The target is a double-stranded RNA-binding domain (DRBM) of human Staufen homolog 2. The site of interest runs along a helix, through the following loop and into a strand, with a second loop nearby. The binder is an antibody Fv, with VH and VL each numbered sequentially.

Target sequence: SEISLVFEIALKRNMPVSFEVIKESGPPHMKSFVTRVSVGEFSAEGEGNSKKLSKKRAATTVLQELKK

Starting design: VH: QVQLQQSGPRLVRPSQTLSLTCAISGDSIDASGVAWSWIRQSPSRGLEWLGRTLVSLIKDNYYAVSVKSRITVNPDTSRNQFTLQLNSVTPEDTALYYCAREGFADGTSIVFDYWGQGTLVTVSS VL: QSALTQPASVSGSPGQSITISCTGTSSDVGRGEHLSWYQQHPDKAPKVLLYDVSKRISGVSSRFSGSKSGNTASLTISGLQAEDQADYHCSSTDSSNDWVFGGGTKLTVL

A model of the two together, with the target as the first chain:
Amino acid sequence: SEISLVFEIALKRNMPVSFEVIKESGPPHMKSFVTRVSVGEFSAEGEGNSKKLSKKRAATTVLQELKK
Amino acid sequence: QVQLQQSGPRLVRPSQTLSLTCAISGDSIDASGVAWSWIRQSPSRGLEWLGRTLVSLIKDNYYAVSVKSRITVNPDTSRNQFTLQLNSVTPEDTALYYCAREGFADGTSIVFDYWGQGTLVTVSS
Amino acid sequence: QSALTQPASVSGSPGQSITISCTGTSSDVGRGEHLSWYQQHPDKAPKVLLYDVSKRISGVSSRFSGSKSGNTASLTISGLQAEDQADYHCSSTDSSNDWVFGGGTKLTVL
């Protein structure tokens, strides 16, 4: 998964890693979450209708930043 | 419970290759979220990390700058073990060598959570 | 020579508190990334006690605590016990994300 790959990239180079839900908005039946991921000096955000989806989308985006 | 069992010769002549093996039980070498490392310990320099191998999603190695020209770490998934090869040794490579697992504590910080028993390798004529 | 500086030895009596320092630079201890402490009894492999400066590994006594100020990290052991007699090593990663270790401190319980 994208999230697992983020952790393995961090492990390869001993980078710090964190995921944090930074925004929760909307009514109960239409919730929106924004998660920020930080890996070393790189960070990205993802938005989704669940915490899991926002985390996955944040991971997908930061993986693009980590490619060299 | 994870255990790391080391083996290999204890005496190596200068200019030869130091080779050690670390056999893993209680975990798989290709387990997700861990790396497998070699660390050595000497009175003059204390603990020194030498390098790691990742075997799960990322299949790659990373070595300390101080030894990167001489070191190879090879995983062997069929035997659930990994090896250290350090070429062109000198007496300064005399040390107690450990294998260790790197894992995440609390999902954010990397630690060496399991260690082998140690192998004292002497490099001498 | 080790990358991080620790005192070679420290001693204390049962029941006392002692502190072991670990000094590096702004590129390692000052960053505070993966800052860890290991306990090593004679003829044994190191065992991780603390990670992330001050967090205890599960099962580690609350007598062990950690802190960091600038480029110096500290391990404090309160209520010293005979079994605390061991070598203690600090570690962190540097700006290249390589592991660096202190030279180790021998703690003698008198």

On the target, the helical stretch spans Ser4 to Arg13, the loop Asn14 to Pro16, and the strand begins at Val17; Gly40 and Glu41 lie in the second loop. All structures and changes in binding here are computed, not measured. Each candidate is built on the best design so far, called the template.

## Candidate 1

VH Ser32Pro alters CDR-H1. The starting design has no reliable docking geometry, so the serine has no assignable partner. The model suggests that the edit leaves affinity about where it was. The pose stays uncertain, and the template keeps serine.

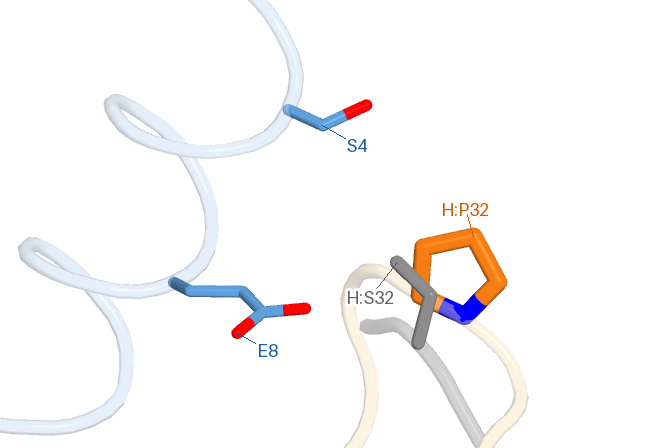
VH Ser32Pro near target Ser4 and Glu8, with the old side chain gray, the new one orange and target residues blue. The close-ups each come from a single predicted structure, whose polar contacts are dashed; the text goes by what most predictions agree on, which may be fewer bonds.

## Candidate 2

VL Thr93Leu replaces a CDR-L3 threonine whose contacts are likewise unknown. The prediction is that binding goes down. No dependable pose emerges to explain why, and the edit is dropped.

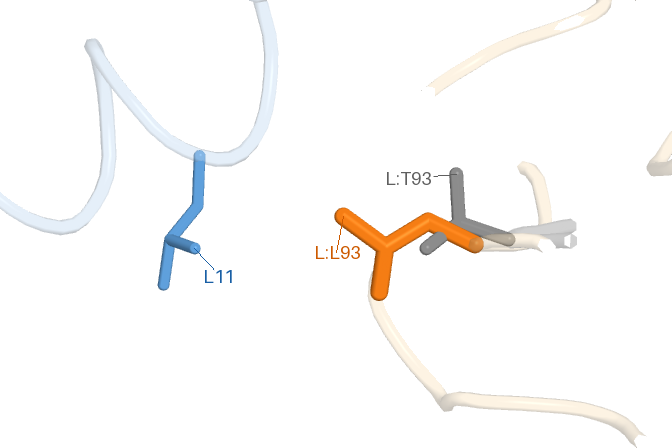
VL Thr93Leu with target Leu11, the old binder superposed on the new pose.

## Candidate 3

VL Ser96Glu puts a negative charge in CDR-L3, again at a position without defined contacts. Binding is expected to decrease relative to the template. The complex remains too uncertain to blame any particular repulsion, and serine stays.

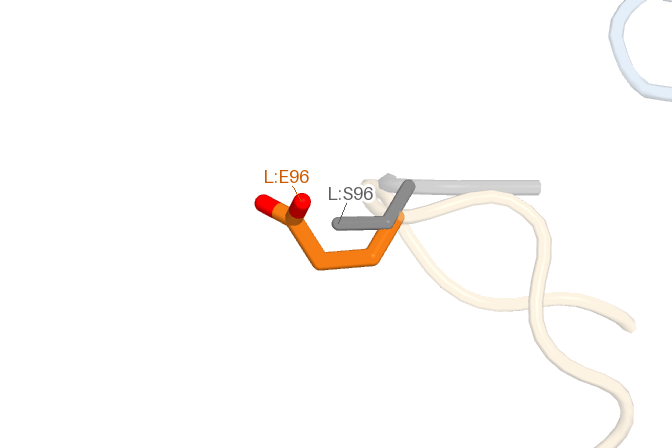
VL Ser96Glu, the old binder superposed on the new pose, with no target residue close enough to draw.

## Candidate 4

VH Leu54Gln + Leu57Lys makes two CDR-H2 positions polar, neither yet placed against the target. The pair is a predicted regression from the template and is discarded. Losing hydrophobic surface may matter, but the docking is unresolved and the two edits cannot be separated.

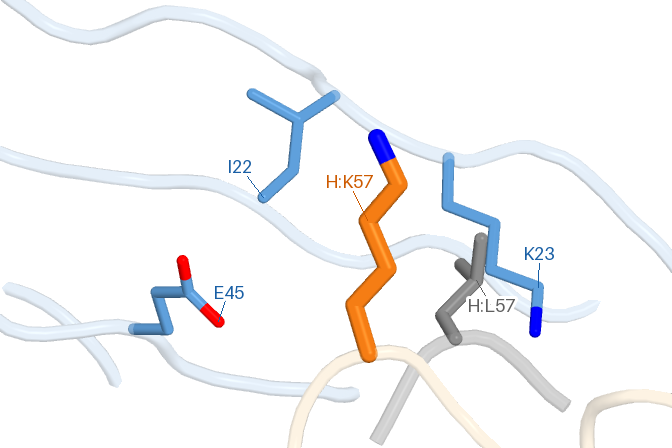
VH Leu57Lys with target Ile22, Lys23 and Glu45, the old binder superposed on the new pose.

## Candidate 5

VL His34Asn swaps a CDR-L1 histidine, with no established partner, for a smaller amide. When it enters the template, predicted binding improves.

A credible pose now appears, in which VL Asn34 hydrogen-bonds to the backbone of target Asn14 and rests against target Pro16. The compact amide probably meets this loop's main chain more easily than the ring could. The edit is carried forward.

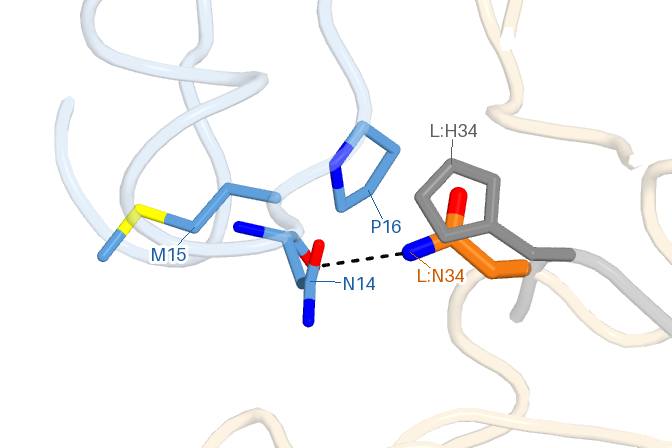
VL His34Asn with target Asn14, Met15 and Pro16.

## Candidate 6

VL Glu33Leu changes the neighbouring residue, which lies against target Pro16. The model suggests that affinity is essentially unchanged. The binder docks differently, however, with the leucine on target Glu47 and Gly48, so this is no simple exchange within one contact. The template keeps glutamate.

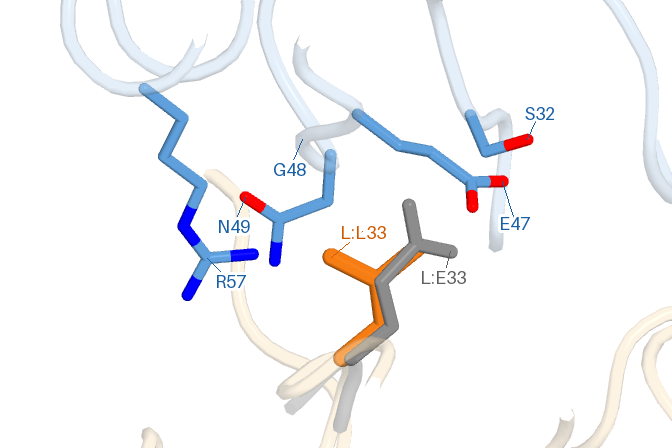
VL Glu33Leu with target Glu47, Gly48 and their neighbours, the old binder superposed on the new pose.

## Candidate 7

VL Thr93Tyr puts an aromatic ring where threonine just grazes target Asn14. Here predicted binding falls sharply, and the pose is no longer trustworthy. Since leucine also fared poorly, I suspect there is little room for a larger side chain. Threonine stays.

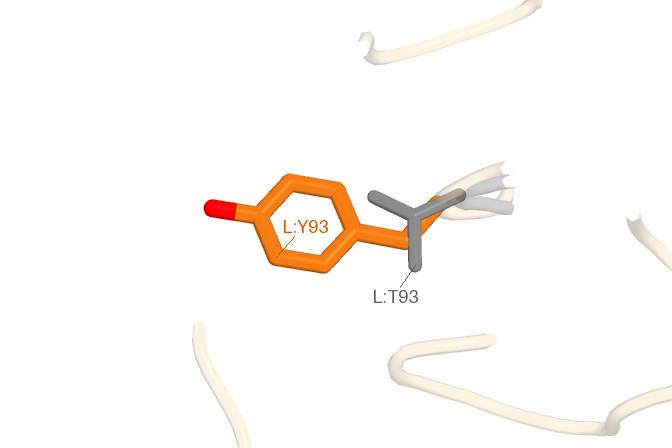
VL Thr93Tyr, the old binder superposed on the new pose, with no target residue in range.

## Candidate 8

VH Ile58Arg replaces a CDR-H2 isoleucine that sits against target Leu5, Glu8 and Ile9 and hydrogen-bonds to Glu8 through its backbone. Binding is expected to drop far below the template's. The variant has no convincing pose, plausibly because a long, charged side chain suits this greasy patch of helix badly. Isoleucine is retained.

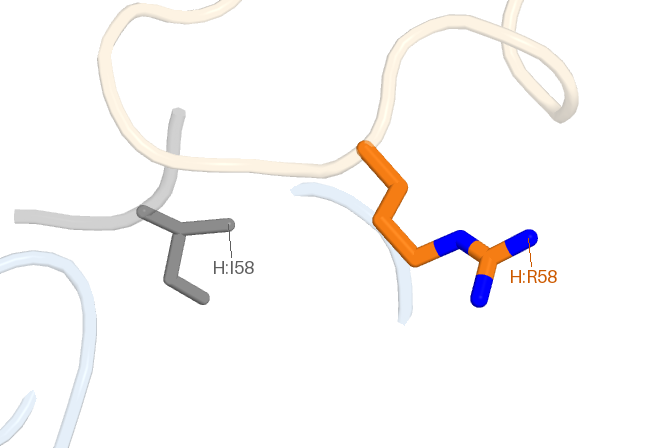
VH Ile58Arg, the old binder superposed on the new pose, with no target residue near enough to show.

## Candidate 9

VH Asp106Asn + Ser109Thr makes two conservative changes in CDR-H3. The aspartate has no persistent target contact, and the serine only brushes target Pro16. The pair is a large predicted improvement and becomes the template.

Neither new residue holds a steady contact, but VH Thr108, between them, now packs against target Val17. Removing a charge or adding a β-branch may shape the loop favorably, though neither edit can be credited alone.

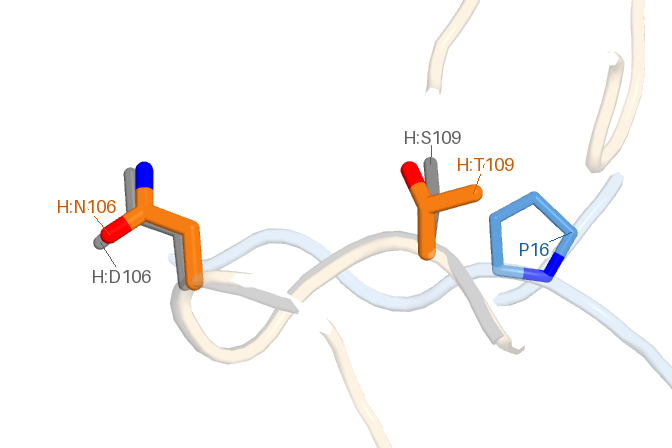
VH Asp106Asn + Ser109Thr with target Pro16.

## Candidate 10

VH Thr108Arg changes that intervening threonine, which both packs against target Val17 and shares a main-chain hydrogen bond with it. With arginine introduced, modelled binding probably declines.

The main-chain bond survives, and arginine adds a hydrogen bond to target Ser18 and a salt bridge to target Glu20. VH Ser32 and Arg52 gain hydrogen bonds to target Glu8 and Asn14 respectively, but VH Asp60 loses its salt bridge to target Lys12. That loss, or the cost of ordering a flexible arginine, may outweigh the gains. The edit is left out.

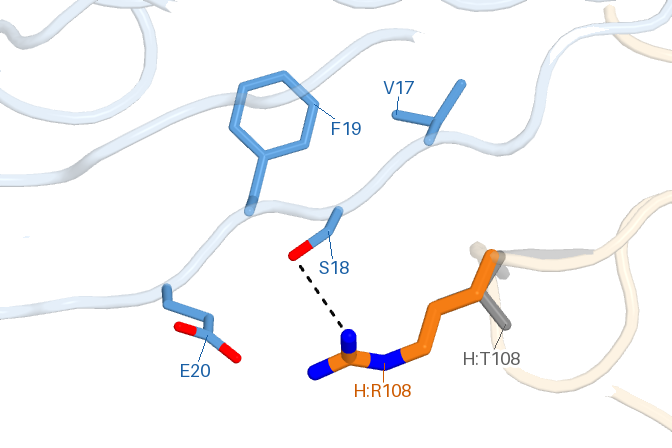
VH Thr108Arg with target Val17, Ser18, Phe19 and Glu20.

## Candidate 11

VH Leu57Asn replaces a leucine that leans on target Ser4 and Glu8, its backbone hydrogen-bonded to Glu8. The model suggests much lower affinity.

Asparagine keeps the Glu8 contacts and adds a hydrogen bond there, but lets go of Ser4. VH Arg52 gains a bond to target Asn14, while VH Phe104 and Thr108 lose their packing against target Ala10 and Val17 respectively. Extra polar bonds seem a poor trade for nonpolar packing, and leucine stays.

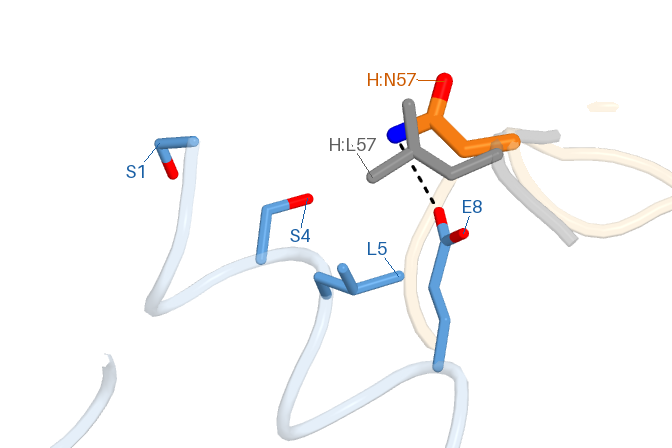
VH Leu57Asn with target Ser1, Ser4, Leu5 and Glu8.

## Candidate 12

VH Gly107Leu adds a side chain where CDR-H3 passes lightly over target Phe7 and Val17. The computed verdict is a steep loss of binding, with no reliable pose. The loop may need glycine's small size or its backbone freedom, and the template keeps it.

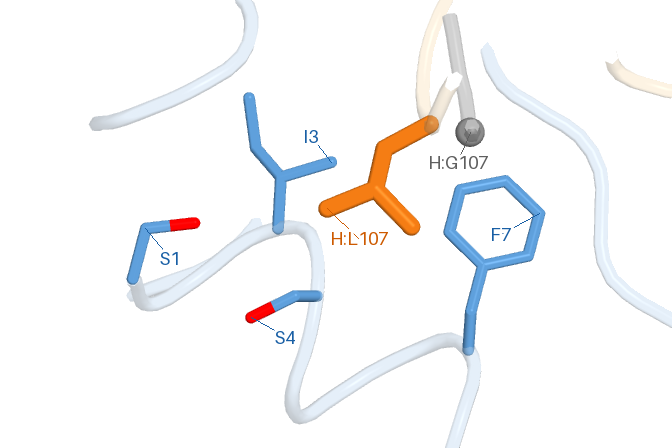
VH Gly107Leu with target Ser1, Ile3, Ser4 and Phe7, the old binder superposed on the new pose.

## Candidate 13

VH Arg52His shortens a CDR-H2 residue that hydrogen-bonds to the backbone of target Leu11 and Lys12 and touches target Asn14. Binding is expected to increase relative to the template.

Histidine keeps the bond to the Lys12 backbone and also packs against that residue. VH Tyr62 gains contact with target Lys12 and Arg13, and VH Ser32 bonds to target Glu8, although VH Phe104 and Thr108 give up packing against target Ala10 and Val17. The shorter side chain may let this region settle around the end of the helix. The edit is carried forward.

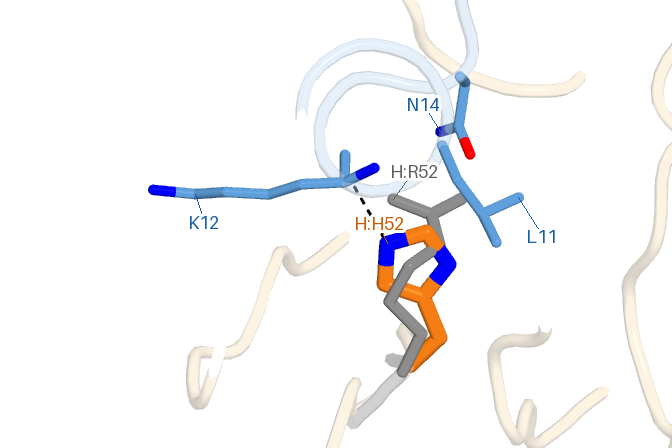
VH Arg52His with target Leu11, Lys12 and Asn14.

## Candidate 14

VH Gly33Met enlarges a CDR-H1 residue whose backbone hydrogen-bonds to target Glu8. The prediction is no real change from the template.

Methionine preserves that bond and reaches target Ser4 and Phe7, while VH Thr108 gains packing against target Val17 and Ser18. However, VH Ser32 loses its bond to target Glu8, and VH Leu57 its contact with target Leu5. Gains and losses apparently cancel, and glycine stays.

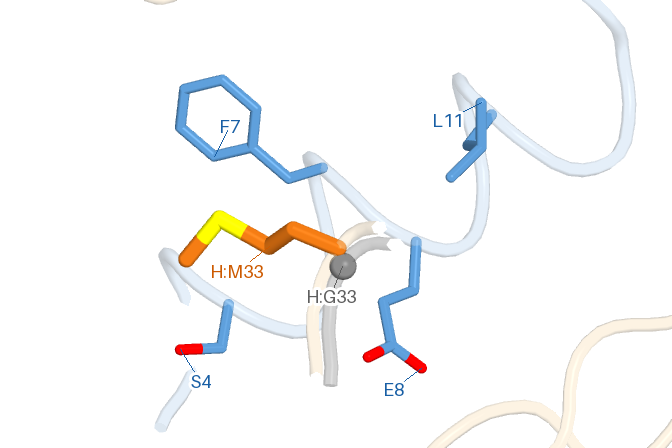
VH Gly33Met with target Ser4, Phe7, Glu8 and Leu11.

## Candidate 15

VL Arg31Asn removes a CDR-L1 charge that makes only glancing contact with target Glu41. When it is introduced, predicted binding declines.

Asparagine finds no lasting partner. VH Thr108 and VL Glu33 gain packing against target Val17 and Gly40 respectively, but VH Ile58 and Tyr62 come off target Lys12, and Tyr62 off target Arg13 too. Arginine, which is retained, may help orient the binder through attraction to Glu41.

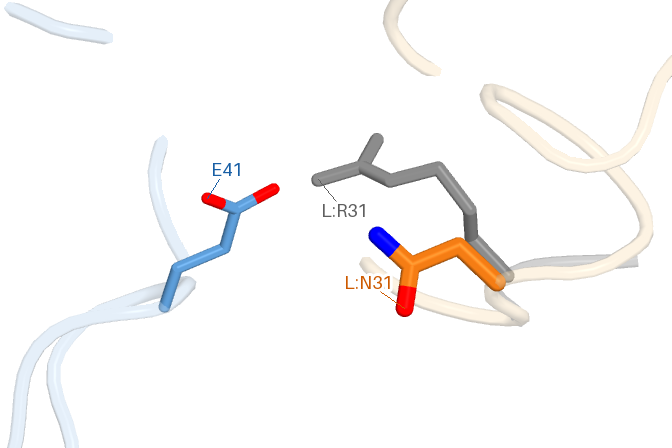
VL Arg31Asn with target Glu41.

## Candidate 16

VH Thr108Ser + VL Ser96Glu trims the residue that pairs with the main chain of target Val17 and revisits a serine with no stable target contact. The model suggests that affinity stays roughly level.

The main-chain bond persists, the glutamate finds no steady partner, and VH Ile58 loses contact with target Lys12. The threonine methyl looks dispensable, though the edits could offset each other, as VL Ser96Glu alone was unfavorable in the starting design. Neither is adopted.

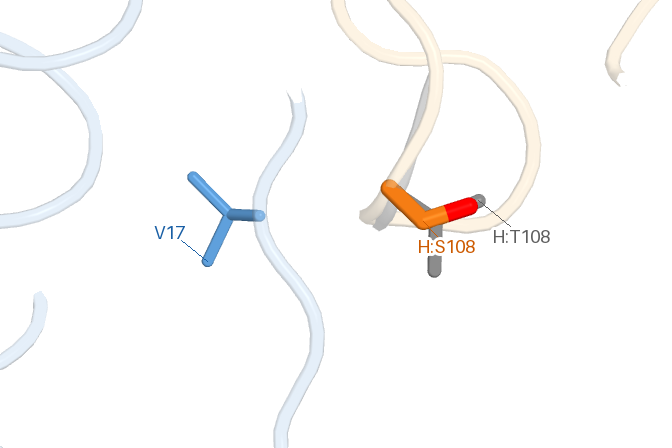
VH Thr108Ser with target Val17.

## What the target wants

The best design is candidate 13, carrying VH Arg52His + Asp106Asn + Ser109Thr and VL His34Asn. It is predicted to bind far better than the start, with moderate confidence in the interface.

Final design: VH: QVQLQQSGPRLVRPSQTLSLTCAISGDSIDASGVAWSWIRQSPSRGLEWLGHTLVSLIKDNYYAVSVKSRITVNPDTSRNQFTLQLNSVTPEDTALYYCAREGFANGTTIVFDYWGQGTLVTVSS VL: QSALTQPASVSGSPGQSITISCTGTSSDVGRGENLSWYQQHPDKAPKVLLYDVSKRISGVSSRFSGSKSGNTASLTISGLQAEDQADYHCSSTDSSNDWVFGGGTKLTVL

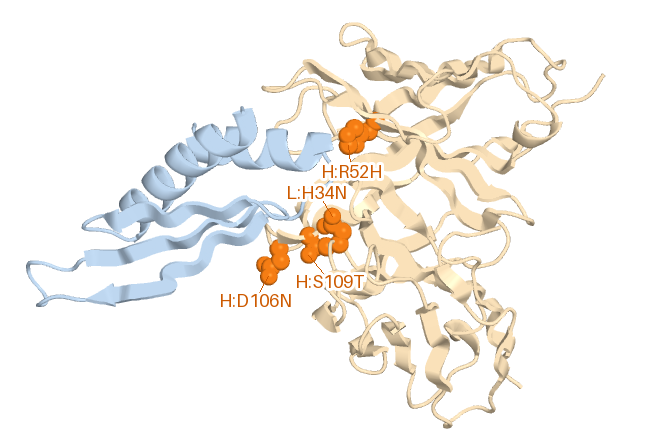
The final complex, target pale blue and binder pale orange, with side chains that differ from the start as orange spheres.

Along the helix, the predictions favor hydrophobic side chains at VH Leu57 and Ile58, which together cover target Ser4, Leu5 and Ile9. VH Ala35, Leu54, Phe104 and Ile110 surround target Leu11. Target Glu8 takes hydrogen bonds from VH Ser32, Ser56 and several backbone groups, while target Lys12 meets a compact VH His52, an acidic Asp60 and an aromatic Tyr62.

Beyond the helix, they favor small polar residues that engage the main chain: VL Asn34 at target Asn14, supported by VL Asn97 and Trp99, and threonine or perhaps serine at VH 108 opposite target Val17. They also favor keeping VH Asn106 and Thr109 together, and VL Arg31 near target Glu41.

They argue against polar or charged replacements at VH 57 and 58, bulk at VH 107 and VL 93, and probably arginine at VH 108. Added contacts do not guarantee better predicted binding, so each edit is best judged across the whole interface.